# Mutating a minibinder against a DUF2442 domain

The target was a DUF2442 domain-containing protein from Fibrobacteraceae, possibly represented by just one domain. Its site combined acidic strands and loops with neighbouring helices bearing hydrophobic and charged side chains.

Target sequence: MNEITEKDVKRLWVEKDAVCVELKDGRIGRELIRDYEPLRKATRKQLENCRVDCDGVWFDDLDEGLDLSGFFSPKKTNPIGRIFWLFPELNASAFARRLGIPQPLFAAYVNGTKKPSSARKKLIDEELRRIGRELLKTVA

Starting 69-residue binder: SPEYGRIYIPPDVDVRRAKRAVRRIARLRREAGLPPRGGLRLMILPDGSRYIKYPRESEEHALEVVASL

Predicted complex (target, then binder):
């Protein structure tokens, strides 16, 4: 997996609700200010005092930075996508197969181009909980 | 990246202690005669966890500091 670094970044700016990065390849990534406590507490001036540094966005006044990969990760509005991004060890194809969900449809859930029905969301959530319980039994 | 390492901050360590850890790594670098260098940073991930990004030559310093948290 290619790591995004400062040499890939074309520009950085701050909108009313987000910090935004545009890559030289044209992709635009956003990190919502409300998702990060230090950003929520910051003044507009502090947020705008930021720069790309190595593979992050550094806020000099806050003494913290955001990892560049997060700008291109699935958002909290796509919770399924976030889980498989956080845990690449989970095999999405096998997960979909166990639930009887066609692989292309599940891939669309993961990449956020389709949302599952409420019933499908419940099945997905219950299977994730089952996996978590089994993992805890193994280590606990 | 081969130039940098990451060491994750344990979830029970607050941000003030994490920032002190970064400063201690910087101090250990200076005491060892290493030049000042960018890339020693406290970073936050989308899941709320934090890590210290460090130049590879500081790996033993980063390990020592975080182990003492």
């Amino acid at each position: 997996m290619n790591e995004i670094t400062e040499k890939d970044v074309k520009r950085l700016w701050v909108e009313k609700d987000a910090v935004c990065v545009e890559l030289k390849d044209g992709r635009i990534g956003r990190e919502l200010i409300r998702d990060y406590e230090p950003l929520r507490k910051a003044t507009r001036k502090q947020l705008e005092n930021c720069r790309v540094d190595c593979d992050g966005v550094w806020f000099d006044d806050l003494d913290e930075g955001l990892d560049l990969s997060g700008f291109f990760s699935p958002k909290k509005t796509n919770p399924i996508g976030r889980i498989f991004w956080l845990f690449p060890e989970l095999n999405a194809s096998a997960f979909a197969r166990r639930l009887g969900i066609p692989q292309p449809l599940f891939a669309a859930y993961v990449n956020g181009t389709k949302k599952p029905s409420s019933a499908r969301k419940k099945l997905i959530d219950e299977e994730l909980r089952r996996i978590g319980r089994e993992l805890l039994k193994t280590v606990a | 990246s081969p130039e940098y390492g990451r060491i994750y901050i344990p979830p029970d360590v607050d941000v003030r202690r994490a920032k002190r850890a970064v400063r201690r790594i910087a101090r250990l670098r200076r005491e060892a005669g290493l030049p000042p260098r960018g890339g020693l940073r406290l970073m936050i991930l989308p899941d709320g966890s934090r890590y210290i990004k460090y130049p590879r030559e500081s790996e033993e310093h980063a390990l020592e500091v975080v182990a003492s948290l």

The structures were predicted, and every verdict on binding came from computation on those interfaces, not from measurement. Each step mutated the best design so far, called the parent.

## 1. R41K, P46E, R50H

On the binder's second strand, Arg41 formed a salt bridge with target Asp53. In the following loop, Pro46 touched target Gly70 and Trp85, while third-strand Arg50 paired with target Glu64.

The variant underperformed badly in silico and could not be placed reliably. Losing Arg50's charge pairing or adding an acid near this acidic site may have contributed.

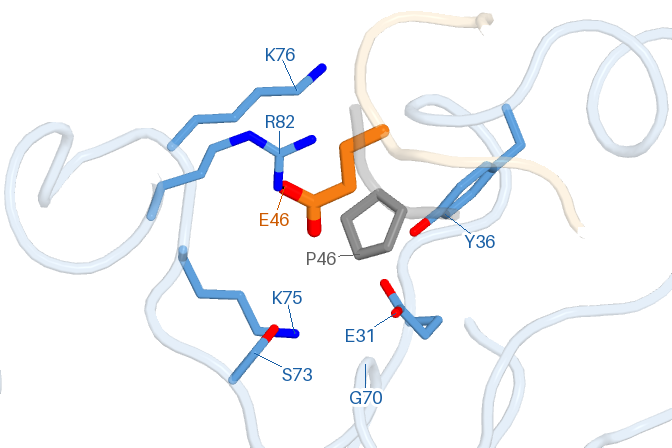
P46E near target Tyr36, Gly70 and Arg82, with the old side chain gray, the new one orange and target residues blue. These views use one predicted model apiece and draw its polar contacts as dashes; the text counts only contacts that most of the models share.

## 2. K19E, L42F

Binder Lys19, in the first helix, hydrogen-bonded to the backbone of target Leu62. Both it and second-strand Leu42 touched target Glu64.

This pair underperformed the parent in silico. Phe42 kept the backbone hydrogen bond to target Gly65, but Glu19 sat near target Glu64, suggesting charge repulsion.

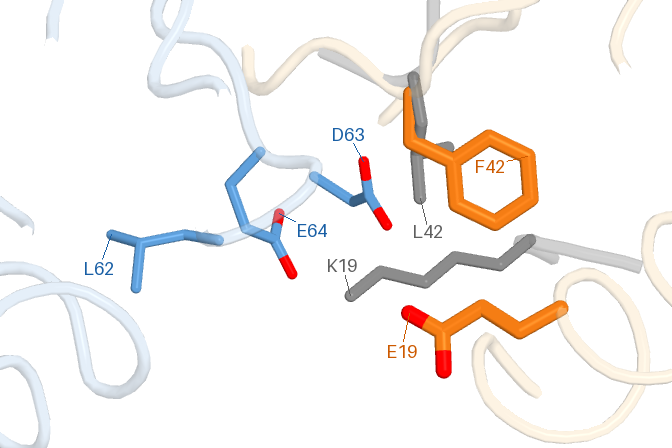
L42F and K19E beside target Leu62, Asp63 and Glu64.

## 3. S1D

The binder's N-terminal Ser1 only grazed target Glu3.

In silico, the mutant underperformed. Asp1 put a negative charge beside that glutamate, so repulsion was the likely cost, even at the interface's edge.

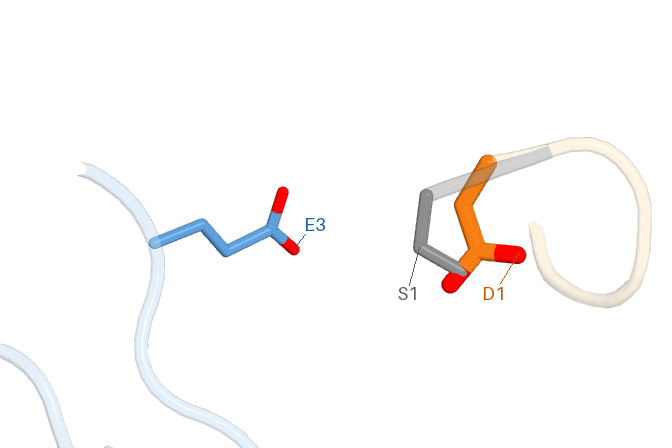
S1D next to target Glu3.

## 4. G39V, I44A, R50Y

Binder Gly39, in a loop, had no lasting target contact. Second-strand Ile44 rested against target Tyr36 and Leu66, and Arg50 paired with target Glu64.

The combination fell far short of the parent in silico, with no dependable binding arrangement. Alanine may have left the hydrophobic patch underfilled, and tyrosine could not form the salt bridge, but neither effect was isolated.

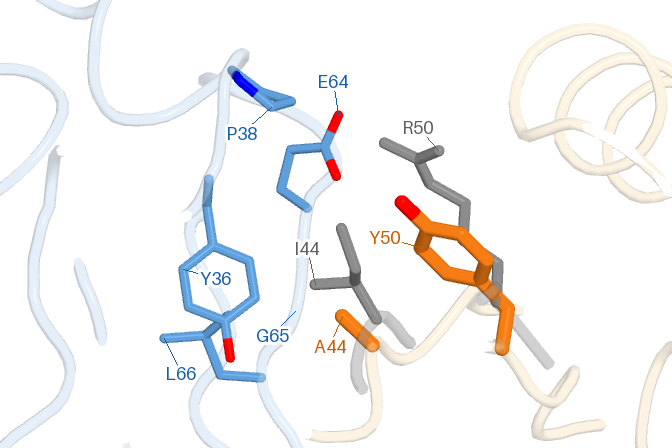
I44A and R50Y with target Tyr36, Glu64 and Leu66.

## 5. P46D, Y51F

Binder Pro46 lay against target Gly70 and Trp85, and third-strand Tyr51 hydrogen-bonded to target Asp67.

Again the variant underperformed severely in silico, and its placement was uncertain. Phenylalanine lacked the hydroxyl for that hydrogen bond, and an acid at position 46 may have been unwelcome, as in step 1.

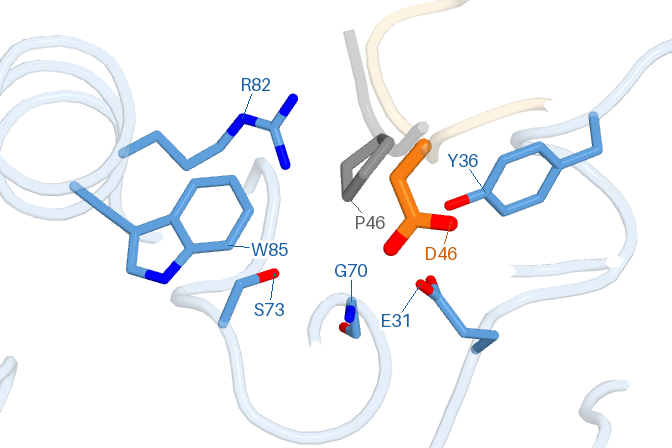
P46D laid onto the parent's pose, near target Tyr36, Arg82 and Trp85.

## 6. S1D, I44F

Binder Ser1 skimmed target Glu3, while Ile44 met target Tyr36 and Leu66.

The pair underperformed by a wide margin in silico, yielding no trustworthy complex. S1D alone had cost less, suggesting that the rigid phenylalanine ring fitted poorly at position 44.

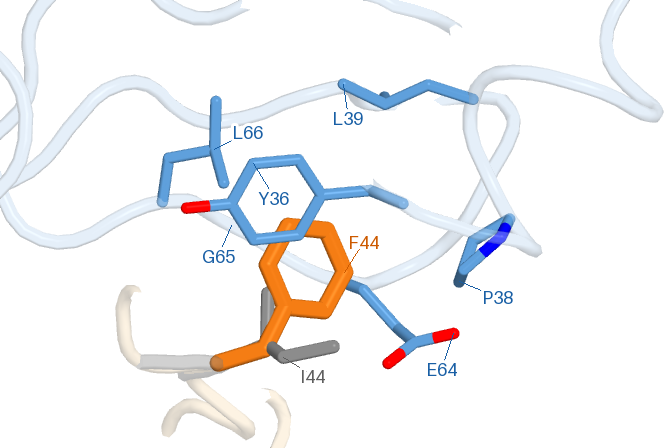
I44F among target Tyr36, Pro38 and Leu66.

## 7. R41S, M43L, I44N

All three sat on the binder's second strand. Arg41 touched target Asp53 and Trp58, Met43 touched target Gly65, and Ile44 touched target Tyr36 and Leu66.

The variant matched the parent in silico and was not kept. Ser41 lost the salt bridge to Asp53, but Leu43 reached target Asp55 and Trp58. Asn44 hydrogen-bonded to target Glu64 and the Gly65 backbone. Gains and losses may have cancelled.

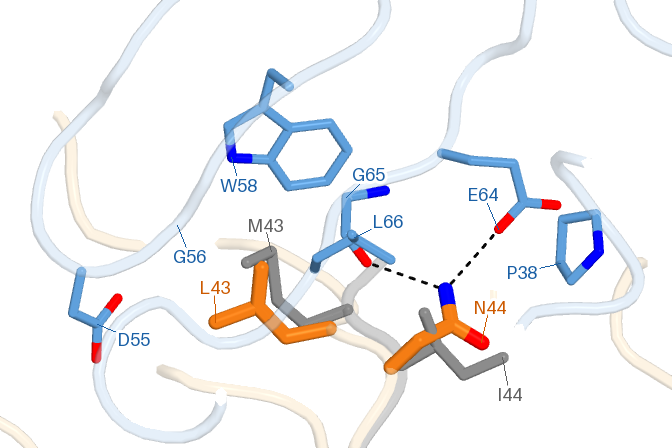
I44N and M43L with target Trp58, Glu64 and Gly65.

## 8. M43F

Binder Met43, in the strand paired with the target, contacted only Gly65.

This single mutation outperformed the parent in silico and was carried forward. Phe43 spread across target Cys54, Gly56, Gly65, Leu66 and Asp67. Glycines have no side chain, so they probably left a shallow surface that a flat ring covered better than methionine did.

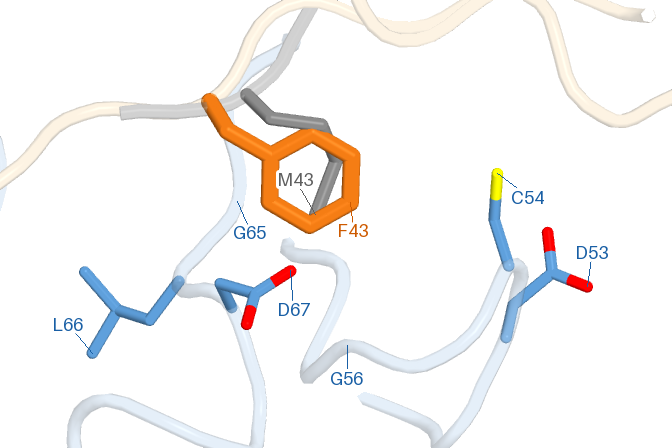
M43F against target Cys54, Gly56, Gly65, Leu66 and Asp67.

## 9. L42M, I44L, P55T

Binder Leu42 and Ile44 both made backbone hydrogen bonds to target Gly65, and Ile44 now touched target Tyr36 and Pro38. Pro55, in a binder loop, had no persistent contact.

Together they outperformed in silico, making this the new parent. The binder shifted, and Leu44 added target Leu66 to its contacts. Met42 only brushed the target, and Thr55 stayed clear. Leucine's shape may have helped, though no mutation could be credited alone.

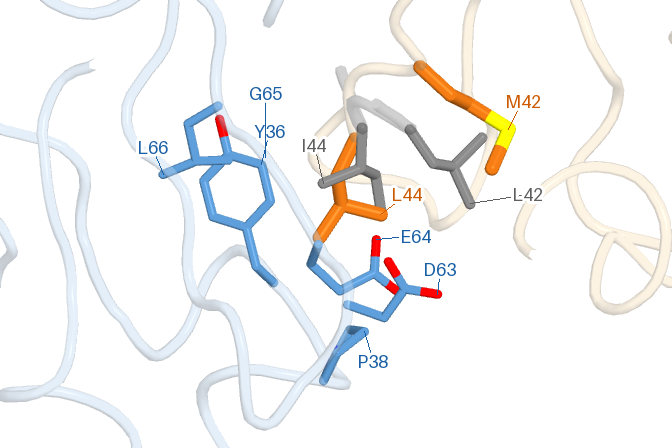
I44L and L42M with target Tyr36, Pro38, Gly65 and Leu66.

## 10. K19R, P46A, R50G

Binder Lys19 and Arg50 each formed a salt bridge with target Glu64, and Pro46 touched target Tyr36.

The trio heavily underperformed in silico. Arg19 preserved its salt bridge and Ala46 touched target Asp35 and Tyr36, but Gly50 lost contact. That made R50G the likeliest culprit, through lost charge pairing or a floppier strand.

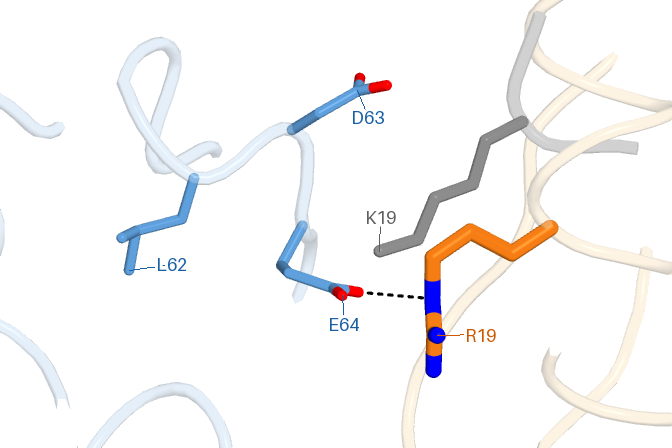
K19R beside target Leu62, Asp63 and Glu64.

## 11. G38W, D47Y

Both were binder loop positions. Gly38 had marginal contact with target Cys54, and Asp47 paired with target Arg82.

Performance in silico was essentially unchanged, and the parent stayed. In a shifted pose, Trp38 leaned on Cys54, while Tyr47 hydrogen-bonded to target Asp35 and touched Pro79. These gains perhaps only offset the salt bridge and other contacts lost.

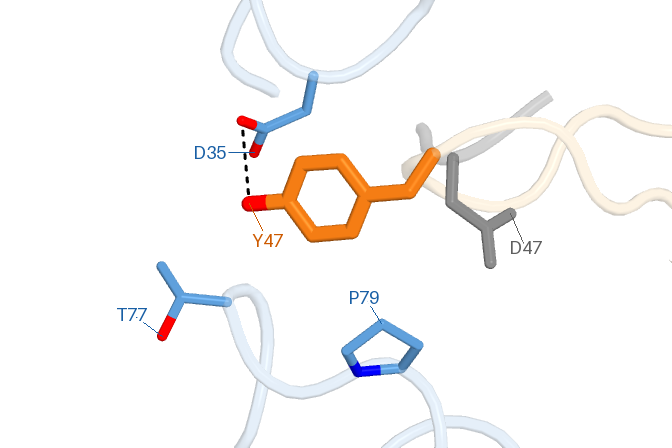
D47Y near target Asp35, Thr77 and Pro79, with the old binder laid onto the new pose.

## 12. R6Y, L44I, L45M

First-strand Arg6 of the binder paired with target Glu3 and touched Leu86. Binder Leu44 met target Tyr36, Pro38 and Leu66, and Leu45 met target Arg82.

The variant drew level with the parent in silico and was set aside. Tyr6 hydrogen-bonded to Glu3 and added target Phe87, Ile44 lost Leu66, and Met45 kept Arg82. The trade appeared roughly even.

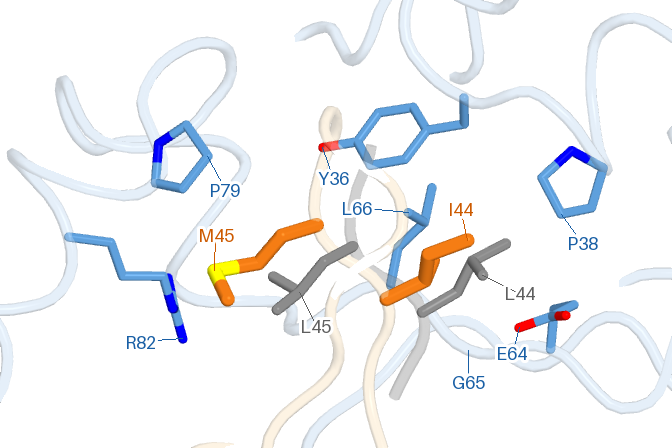
L44I and L45M with target Tyr36, Pro38, Leu66 and Arg82.

## 13. R6L, P46A

Binder Arg6 contacted target Glu3 and Leu86, and Pro46 contacted target Tyr36.

The pair outperformed in silico and became the parent. The pose moved, with Leu6 settling against target Ile83 and Phe87 and Ala46 touching target Asp35 and Tyr36. Binder Ile7 reached target Leu136, and binder Tyr8 hydrogen-bonded to target Asp125. Leucine probably suited this hydrophobic helical surface better than arginine, although its share could not be separated from alanine's.

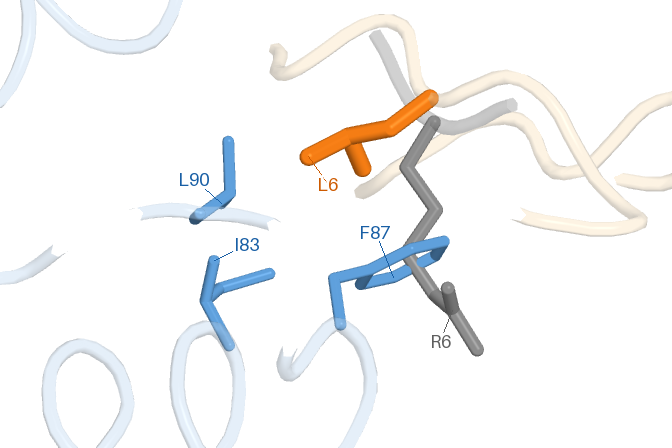
R6L near target Ile83, Phe87 and Leu90, with the old binder laid onto the new pose.

## 14. Y4F, L6R, L45K

Binder Tyr4, in the N-terminal loop, touched target Glu3. Leu6 met target Ile83 and Phe87, and Leu45 lay against target Pro79, Arg82 and Ile83.

These mutations underperformed in silico. The binder moved, Phe4 lost contact, Arg6 paired with target Asp67, and Lys45 merely grazed target Tyr36. Contacts with target Asp125 and Leu136 were also lost. The two added charges likely displaced the binder from the hydrophobic helical surface.

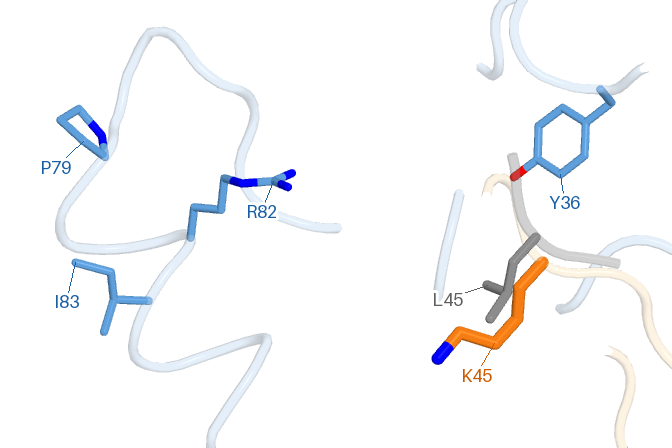
L45K with target Tyr36, Pro79, Arg82 and Ile83.

## 15. K19E, L45S, L63Y

Binder Lys19 paired with target Glu64, and Leu45 covered target Pro79, Arg82 and Ile83. Leu63, in the binder's second helix, touched target Leu136.

In silico, the variant ended far below the parent. In an altered pose, Glu19 faced the like charge of Glu64, Ser45 made just a hydrogen bond to Arg82, and Tyr63 lost contact. Binder Leu6 also left its patch. Repulsion and lost hydrophobic packing plausibly compounded each other.

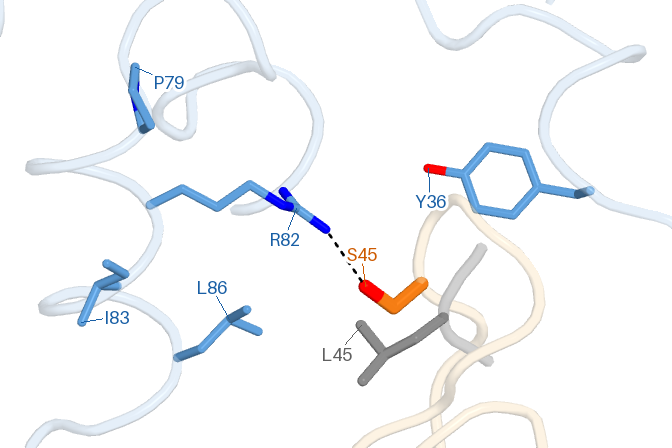
L45S with target Pro79, Arg82 and Ile83.

## 16. L63R

Binder Leu63 rested on Leu136, near the target's C-terminus.

The mutant performed on a par with the parent in silico and was not adopted. Arg63 still touched Leu136 and hydrogen-bonded to its backbone. Arginine's long aliphatic stem probably stood in for leucine.

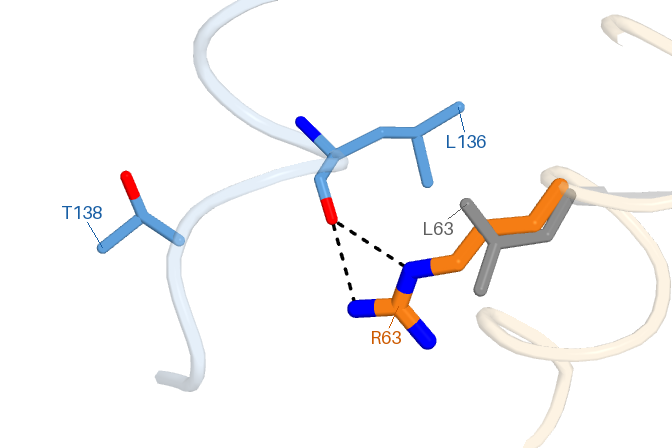
L63R beside target Leu136 and Thr138.

## 17. P11T, R50L, E59G

Binder Pro11, in a loop, lightly touched target Asp125. Arg50 paired with target Glu64, and second-helix Glu59 contacted target Val139.

The variant underperformed drastically in silico, leaving no credible pose. Leucine could not keep the salt bridge, and glycine may have weakened the helix, though the effects were not separable.

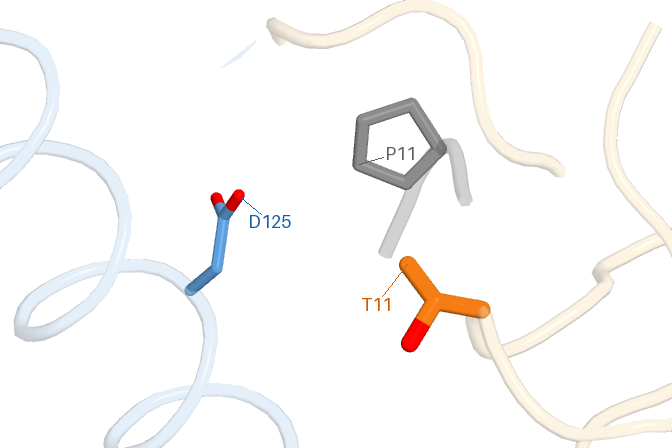
P11T near target Asp125, with the variant laid onto the parent's pose.

## The final design

The best design came from step 13 and carried R6L, L42M, M43F, I44L, P46A and P55T. It far outperformed the start in silico, with a confidently predicted interface.

Final sequence: SPEYGLIYIPPDVDVRRAKRAVRRIARLRREAGLPPRGGLRMFLLADGSRYIKYTRESEEHALEVVASL

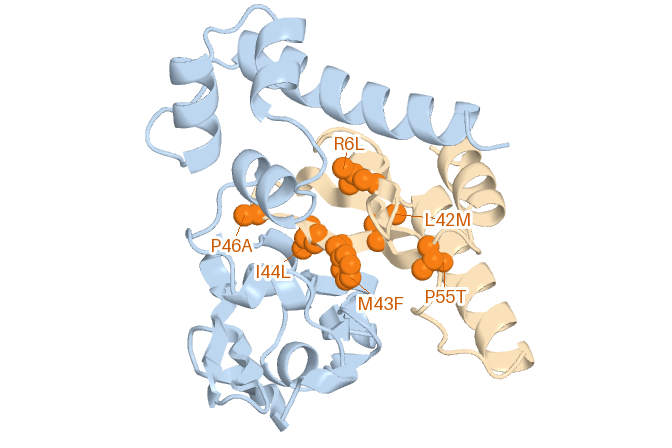
The final complex, with the target pale blue, the binder pale orange and side chains that differ from the start as orange spheres.

## What this target wants from a binder

The predictions favored a binder strand hydrogen-bonded to the backbone of target Gly65, with a flat aromatic ring at binder position 43 covering the glycine-rich surface. This was the only gain traced to one mutation. Position 44, facing target Tyr36, Pro38 and Leu66, appeared to prefer a medium-sized side chain. Leucine was retained, isoleucine and asparagine were tolerated in combination, and alanine and phenylalanine appeared only in poor variants.

Against the target's helices, the models favored leucines at binder positions 6 and 45, around target Ile83, with alanine at 46. Binder Tyr8 and the second helix extended the interface to target Asp125 and Leu136, where position 63 accepted leucine or arginine.

The acidic surface was best matched in the models by binder Lys19 and Arg50 at target Glu64, and by Tyr51 and Lys53 at target Asp67. Every variant lacking Arg50 did far worse, though each carried other mutations. The predictions argued against an acid at binder position 1 and, on evidence from combined mutations, against acids at 19 or 46 and lysine or serine at 45.